# Fitting a minibinder to a strand edge on an FBP domain-containing protein

An exposed β-strand poses two chemical problems at once. Its backbone needs hydrogen-bond partners in the correct register, while its side chains need neighbors of suitable size and charge. On this target, an FBP domain-containing protein from Alphaproteobacteria, the site mixed several arginines with a glutamate, histidines, methionines and a tryptophan, so a binder had to accommodate both charged and nonpolar patches.

Target sequence: MDALCPAEIRAAFPRHERRRVVLPIEPRWAQLDFLGWIHRSGHLGFVVCRTDNGPTGLVLERHVARAPGQRRLMCDICCTLHAQGGVATFTRWNRTQMRARSHMLCADLRCSLYVRELIKTDCIQMAETITRGEKIARLNDNMRRFLGTMTFADGEPKK

Starting 91-residue minibinder: QKREFRFEIVSGGKEYPLTFVAEDSPGAPLAFKLAKAFAEAFSEADDEDERERLMAFMREALAELSKLGVDSEEDRDKYVAAFKDRWRRLQ

Modelled complex:
Amino acid sequence: MDALCPAEIRAAFPRHERRRVVLPIEPRWAQLDFLGWIHRSGHLGFVVCRTDNGPTGLVLERHVARAPGQRRLMCDICCTLHAQGGVATFTRWNRTQMRARSHMLCADLRCSLYVRELIKTDCIQMAETITRGEKIARLNDNMRRFLGTMTFADGEPKK
Amino acid sequence: QKREFRFEIVSGGKEYPLTFVAEDSPGAPLAFKLAKAFAEAFSEADDEDERERLMAFMREALAELSKLGVDSEEDRDKYVAAFKDRWRRLQ
């Protein structure tokens, strides 16, 4: 993705959430489809994505599943399989609509790096017949759906 | 007055909705904690059968909670922990 300066990253978030945002250190923009990072507390995740209307930022409540076992979980954006601790639930609340929505994503939000095989996973991935370029396109399609879901863009109740 | 709080998990292009009814002001913080607890349990489910059992469990448990009119702020974490323990015992 094209680089964003620190001011653009902060401005992507709603004003009432900006004080919670701690900026990431020196992203490798050429390797990213979206910018994602985790707050030092472990309880928040941040996502910034370029859209037709400019950069959009989300603050997400993060919860890593704490279950022993050999079960594999899949990220909703990049479809990467992870062992326990590699996936977290990310939740966003809409107080106007009294709705909460959650997605299971890579716990570190480094989806772009996993699909490019720039970082290792801790489990065997499913064999697929699609190319890396097609996996990146799928990531971007899933990212657009994710933004629509987590911004509650599916609309207001009708009268 | 009472409001409807909606919790949704989106996974694999499917939506898994739940509803909780409570008084607006004290109910909203509890609804948020329940949404987080649901998302955690859902992420720990092994397969679609376990997800469906979790959905049935959560629908029943939330309906009971809605009837009780629980609006207490004192024991919200205990309430959520009790839900988690009850679910684990049914596994």

All structures and binding changes described here were computed, and none was checked by experiment.

In the starting model, the binder's first strand paired with the target's strand through backbone hydrogen bonds from Arg6, Glu8 and Val10 to target Met98, Ala100 and Ser102. The binder's first helix lay across target Glu61, His63, Thr89, Trp93 and Met104, and the loop after it reached target Arg71. A script chose swaps in the binder, and each variant was compared with the best design so far, called the reference.

## 1. E8D/V10F

E8D/V10F was predicted to weaken binding relative to the starting design. Both swaps lay in the binder's pairing strand. Asp8, a methylene shorter than glutamate, kept the salt bridges to target Arg99 and Arg101. Phe10 extended the valine's contact with target His103 to Arg101 and Thr149. These contacts offered no clear reason for the decline.

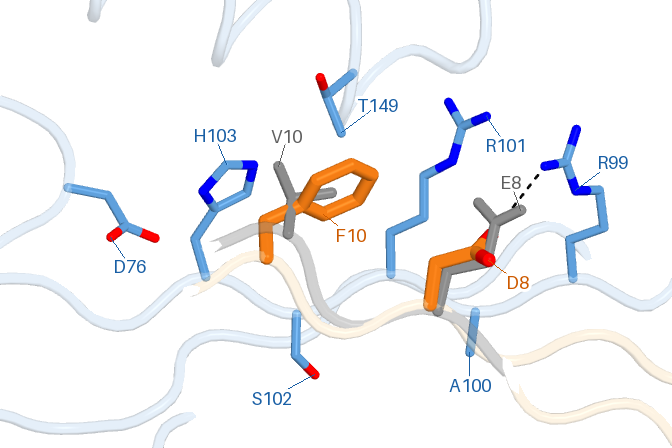
E8D/V10F beside target Arg99, Arg101, His103 and Thr149, with old side chains in gray, new ones in orange and target residues in blue. Each close-up shows one of several predicted models, with close polar atoms joined by dashes; the text goes by what most predictions agree on, which may be fewer bonds.

## 2. E8D/D47L

The E8D/D47L variant scored below the reference. This time Asp8 bridged only to target Arg101, losing Arg99. Leu47, in the loop after the first helix, merely grazed target Arg71, and the binder's backbone at Ser43 and Ala45 lost its hydrogen bonds to that arginine. Either region could have been responsible.

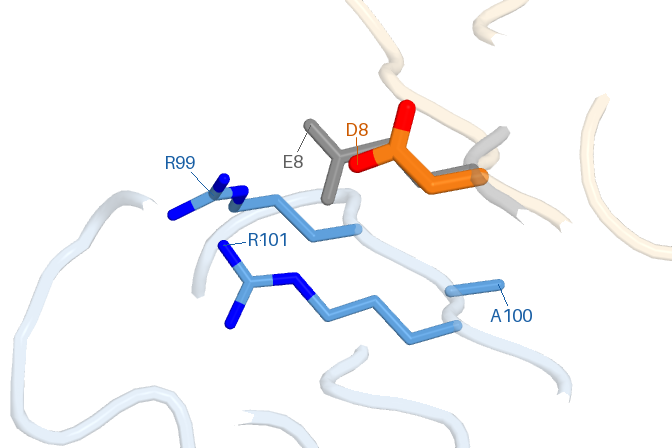
E8D with target Arg99, Ala100 and Arg101.

## 3. E8D/D24N/E44D

E8D/D24N/E44D was expected to be a weaker binder. Asp8 again missed target Arg99, and Asn24 gave up a faint contact with target Met98. At the helix end, Glu44 had touched target Ala65 and bonded through its backbone to Arg71, whereas Asp44 turned to target Arg66. Binder Asp46 also lost its salt bridge to Arg71, so poorer charge pairing was a plausible cause.

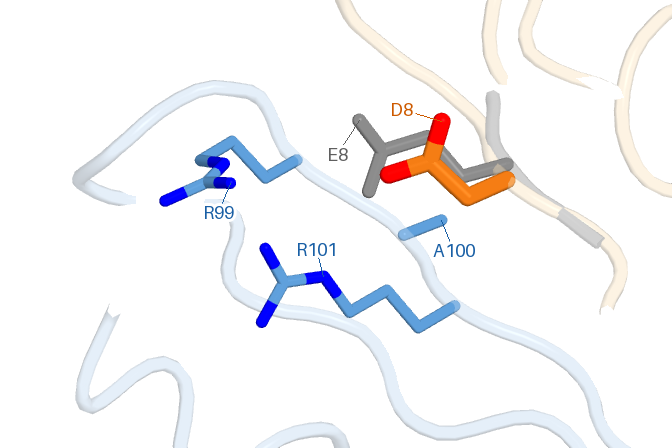
E8D near target Arg99 and Arg101.

## 4. E4F/I9S/F42W

E4F/I9S/F42W scored far below the reference. Beforehand, strand residues Glu4 and Ile9 had only brushed target Met98 and Ser102, respectively, while helix residue Phe42 rested against target Met104. The variant could not be placed reliably on the target, leaving no new contacts to interpret. A small polar serine and a bulky tryptophan might have disturbed the binder's own packing.

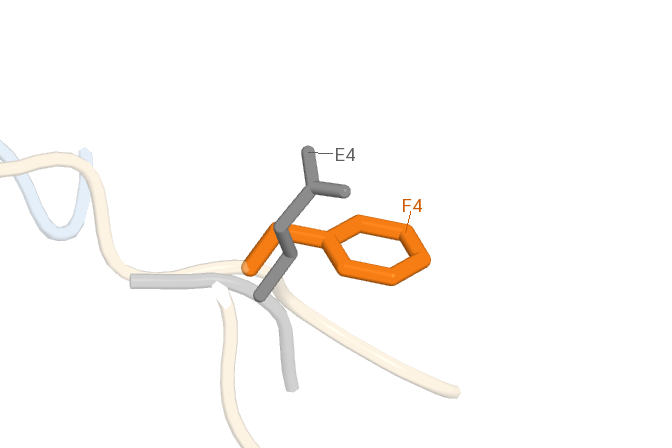
E4F, with no target residue near enough to be drawn.

## 5. E4Q/E44D

Binding was predicted to weaken with E4Q/E44D. Gln4 touched target Met98 as lightly as glutamate had. Asp44 again exchanged target Ala65 and Arg71 for Arg66, hydrogen-bonding to its backbone. That repeated shift suggested the shorter acid suited the helix end less well, although the charge lost at position 4 could also have mattered.

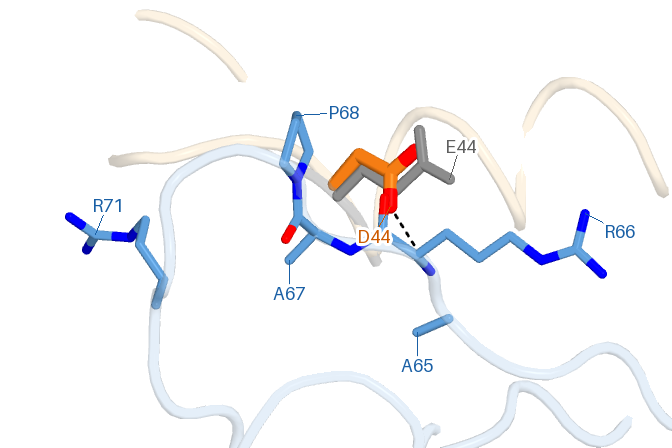
E44D beside target Ala65, Arg66 and Arg71.

## 6. V10F/S25E

V10F/S25E was predicted to strengthen binding and became the reference. Phe10 kept the backbone bond to target Ser102 and spread its ring over Arg101, His103 and Thr149, where valine had reached only His103. Position 25 made no lasting target contact as either serine or glutamate. The broader ring contact may have helped, but V10F had also appeared in variant 1, so the outcome apparently depended on its companion swap.

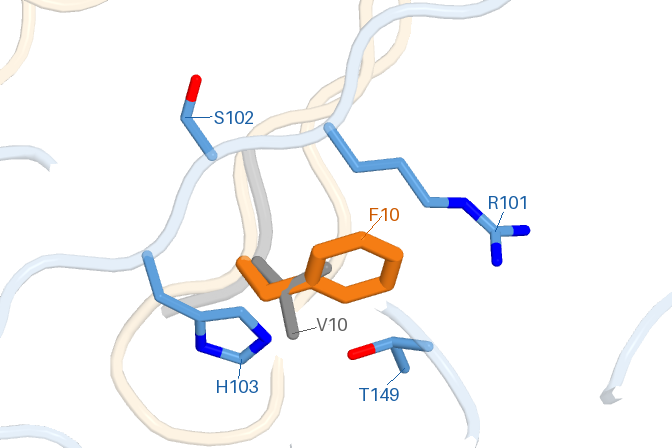
V10F against target Arg101, His103 and Thr149.

## 7. F32E/K36R/D46G

F32E/K36R/D46G scored above the reference and replaced it, carrying V10F/S25E forward as well. In the binder's first helix, Phe32 had lain against target Trp93 and Arg95. Glu32 retained the tryptophan contact and added a salt bridge to the arginine. Arg36 preserved the lysine's salt bridge to target Glu61 while leaning on His63 instead of Trp93.

In the loop, Gly46 surrendered the aspartate's salt bridge to target Arg71. Elsewhere, the backbone of binder Gly12 gained a hydrogen bond to target Asp76, and binder Glu40 lost one to His63. Better charge matching along the helix was a reasonable explanation, though no swap was isolated.

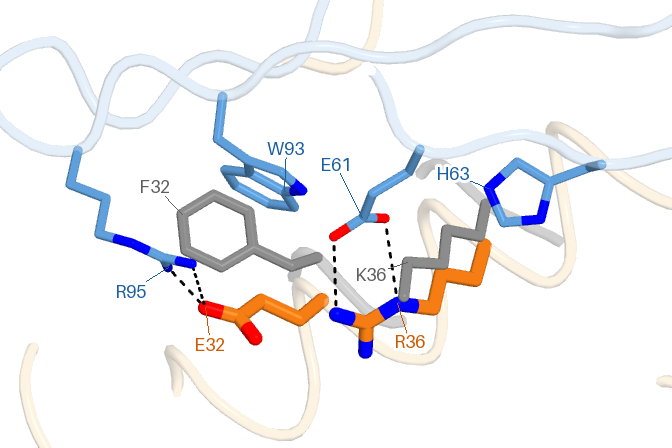
F32E/K36R facing target Glu61, His63, Trp93 and Arg95.

## 8. I9V/A31K

I9V/A31K was expected to be a much weaker binder than the new reference. Val9 still met target Ser102. Ala31 had skimmed target Trp93, but the longer Lys31 reached Met98 instead. Binder Arg36 and Ala39 both left target His63, and Ala39 also lost its packing against Thr89, suggesting that the helix sat less snugly.

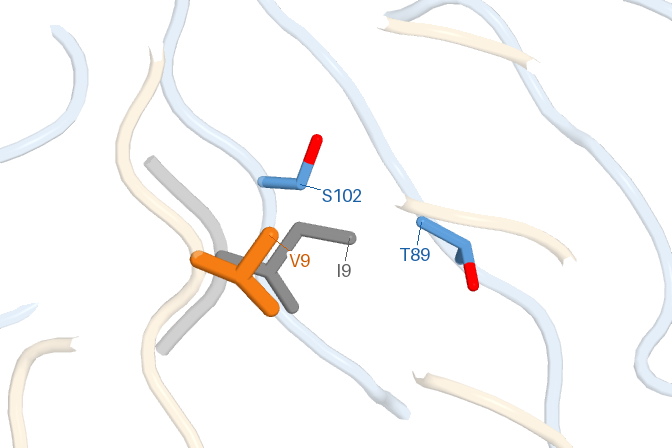
I9V near target Thr89 and Ser102.

## 9. E8D/E40H

A large weakening of binding was predicted for E8D/E40H. Asp8 lost the salt bridge to target Arg99, and His40 failed to maintain even the glutamate's slight contact with target His63. Binder Arg36 and Ala39 also drew away from His63. Both the strand and the helix therefore seemed to fit less well.

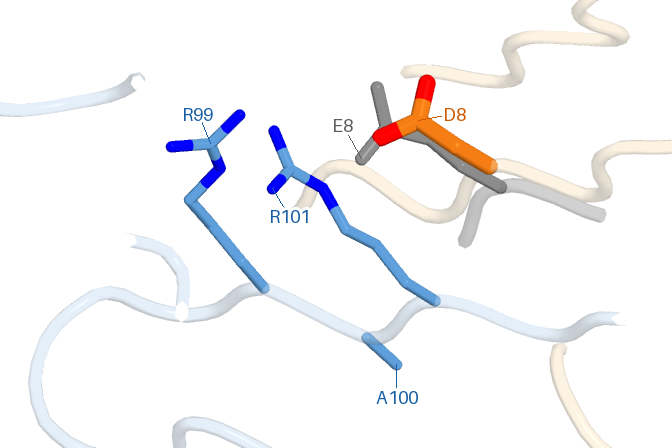
E8D alongside target Arg99, Ala100 and Arg101.

## 10. R3L/S11E

R3L/S11E scored below the reference. Both strand positions kept their partners, Leu3 against target Met98 and Glu11 against target Met104, so the contacts did not explain the result. The swaps made the binder more negative, and repulsion between Glu11 and nearby target Asp76 was one possibility.

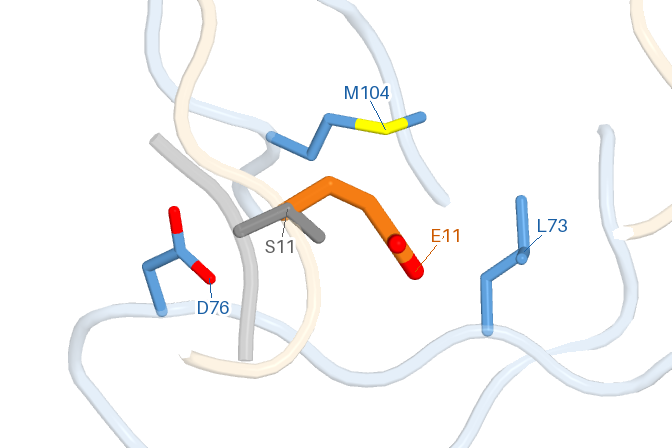
S11E among target Leu73, Asp76 and Met104.

## 11. E8D/A22V/E40H

E8D/A22V/E40H was predicted to weaken binding. Asp8 now held target Arg99 but lost Arg101. His40 settled against target His63, which binder Arg36 and Ala39 no longer touched. On the binder's second strand, Val22 just reached target Met98, where alanine had made no stable contact. Because A22V was the only difference from variant 9, it appeared to soften that larger loss.

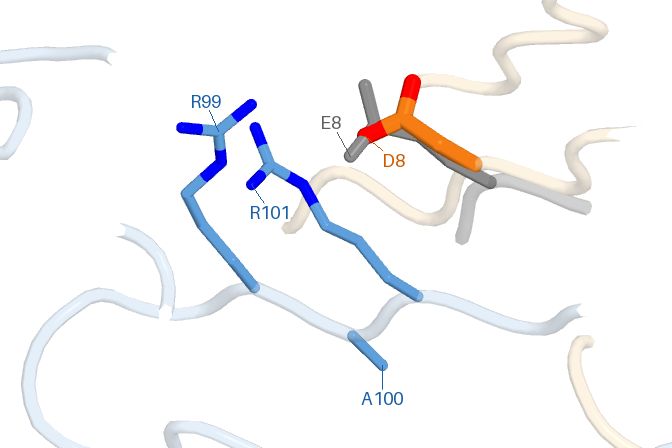
E8D between target Arg99 and Arg101.

## 12. R6Y/F7Y/R36Q

The R6Y/F7Y/R36Q variant scored far below the reference. Tyr6 preserved the strand pairing, removed a positive charge beside target Arg99, and touched that residue and Pro157. Tyr7 made firmer contact than phenylalanine with target Ala100 and hydrogen-bonded to Ser102. Gln36 hydrogen-bonded to target His63 but, being neutral, could not keep the salt bridge to Glu61. That loss may have outweighed the added contacts.

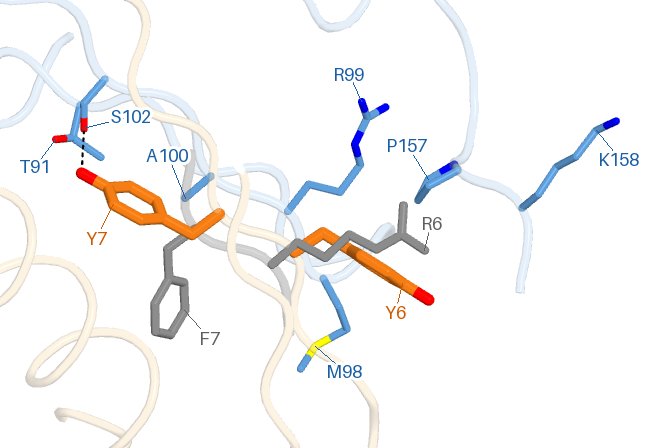
R6Y/F7Y beside target Arg99, Ala100, Ser102 and Pro157.

## 13. A39I/F42L

A39I/F42L was expected to be a far weaker binder. Ala39 had fitted against target His63 and Thr89, with a backbone hydrogen bond to the latter. The branched Ile39 touched Thr89 and Thr91 but lost His63 and the bond. Leu42 scarcely reached target Met104. Sulfur often interacts favorably with aromatic rings, so removing the phenylalanine may have been costly.

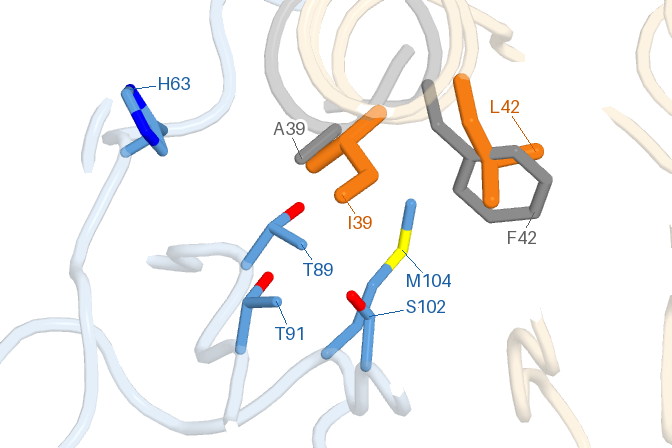
A39I/F42L opposite target His63, Thr89, Thr91 and Met104.

## 14. R36K/D47S

R36K/D47S was predicted to weaken binding sharply. Lys36 touched target His63 but lost the salt bridge to Glu61, and Ser47 loosened the aspartate's contact with target Arg71. Lysine had formed that bridge in the starting design, so any advantage of arginine's longer reach and broader charged group probably depended on its surroundings.

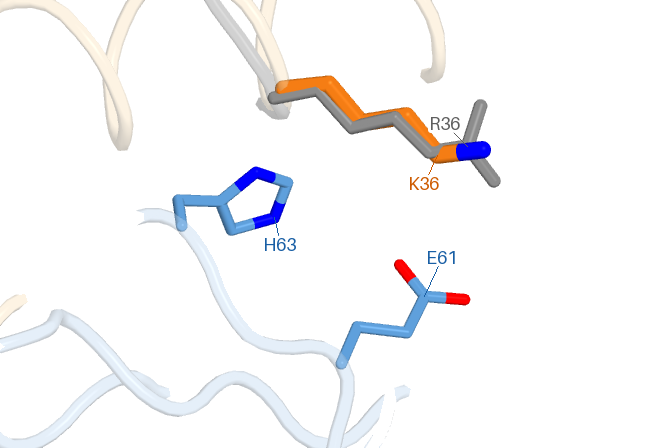
R36K with target Glu61 and His63.

## 15. F10V/A39I

F10V/A39I scored about level with the reference, which was retained. Val10 gave up target Arg101 and Thr149 but kept His103 and added a backbone hydrogen bond to Met104. Ile39 touched target His63, Thr89 and Thr91. Phe10 thus seemed dispensable in this setting. The tolerance of Ile39 also cast suspicion on F42L in variant 13, although the two swaps here might have offset each other.

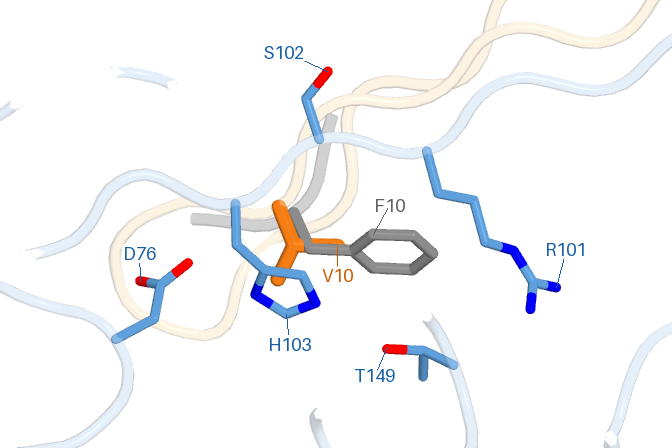
F10V near target Arg101, Ser102, His103 and Thr149.

## 16. R3W/I9H/G46A

R3W/I9H/G46A scored well below the reference, a large decline. Trp3 stayed against target Met98, and Ala46 touched target Pro68 where glycine had grazed Arg71 and Leu73. His9 hydrogen-bonded to target Ser102, on which isoleucine had simply rested, and reached Met104. Binder Phe42 meanwhile lost Met104, suggesting that the histidine had intruded on this nonpolar contact.

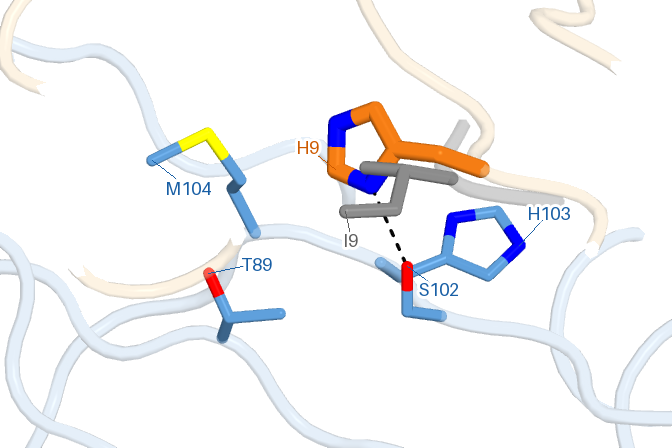
I9H beside target Ser102, His103 and Met104.

## 17. D24Q/D47H/R51M

Much weaker binding was expected from D24Q/D47H/R51M. Gln24 lost a slight contact with target Met98, and Met51, in the second helix, lost slight contacts with target Leu73 and Met104. His47 left target Arg71 and only brushed Arg72 and Leu73. Removing an acid beside that arginine may have hurt, but such peripheral changes did not readily explain the size of the drop.

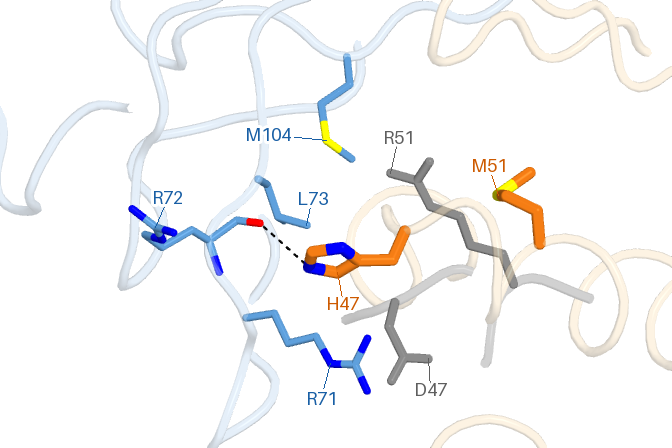
D47H/R51M near target Arg71, Arg72, Leu73 and Met104.

## 18. F7L/I9V/E40R

F7L/I9V/E40R was predicted to weaken binding. Leu7 sat more firmly against target Ala100 than phenylalanine had, and Val9 kept target Ser102. Arg40 turned a faint contact with target His63 into a hydrogen bond, but binder Arg36 and Ala39 lost that histidine, and Gly12 lost its bond to target Asp76. The new contacts apparently did not repay those lost.

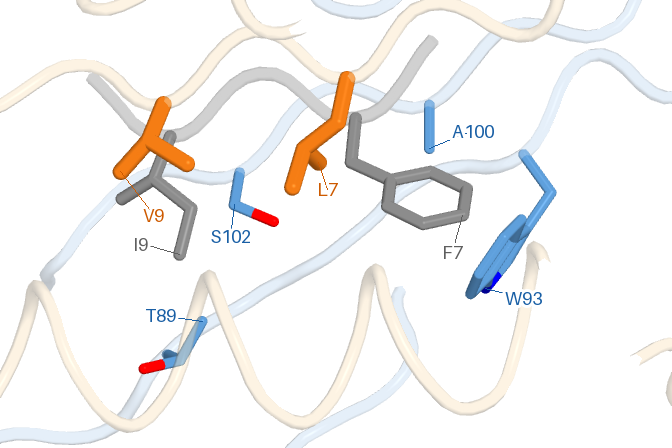
F7L/I9V facing target Thr89, Trp93, Ala100 and Ser102.

## The resulting design

Variant 7 remained the best design. It carried V10F/S25E/F32E/K36R/D46G, scored far above the starting design, and had a confidently predicted interface.

Final sequence: QKREFRFEIFSGGKEYPLTFVAEDEPGAPLAEKLARAFAEAFSEAGDEDERERLMAFMREALAELSKLGVDSEEDRDKYVAAFKDRWRRLQ

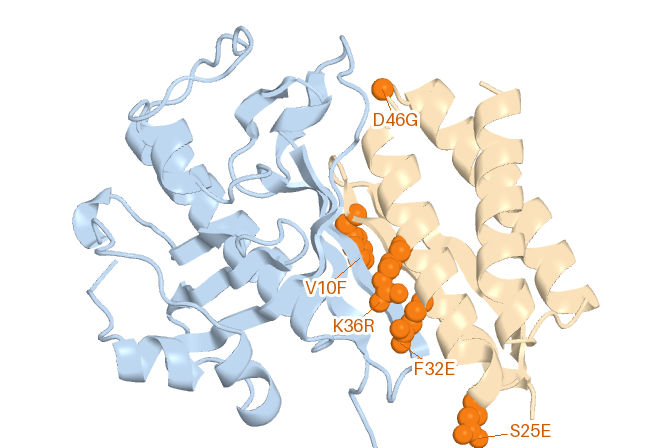
The whole final complex, with the target in pale blue, the binder in pale orange and side chains that differ from the start as orange spheres.

## What the predictions favored

The predictions favored a binder strand paired through positions 6, 8 and 10 with target Met98, Ala100 and Ser102. Glutamate was preferred at position 8, where it could span target Arg99 and Arg101. Every variant with aspartate there scored lower, and most lost one of the bridges. Position 9 did best as isoleucine, while position 10 accepted phenylalanine or, in one setting, valine against target His103.

Along the binder's helix, the favored arrangement matched charges, with Glu32 facing target Arg95 and Arg36 facing target Glu61. It also placed nonpolar side chains at position 39, against target His63 and Thr89, and at position 42, where phenylalanine met target Met104. Glu44 beside target Ala65 and Asp47 beside target Arg71 completed the interface.

Because swaps always came in groups, these preferences remained inferences. The predictions argued against shortening the acids at positions 8 and 44, replacing Ile9, Arg36, Phe42 or Asp47, and placing histidine or arginine at position 40, where a new contact with target His63 came only as the helix's existing ones were lost.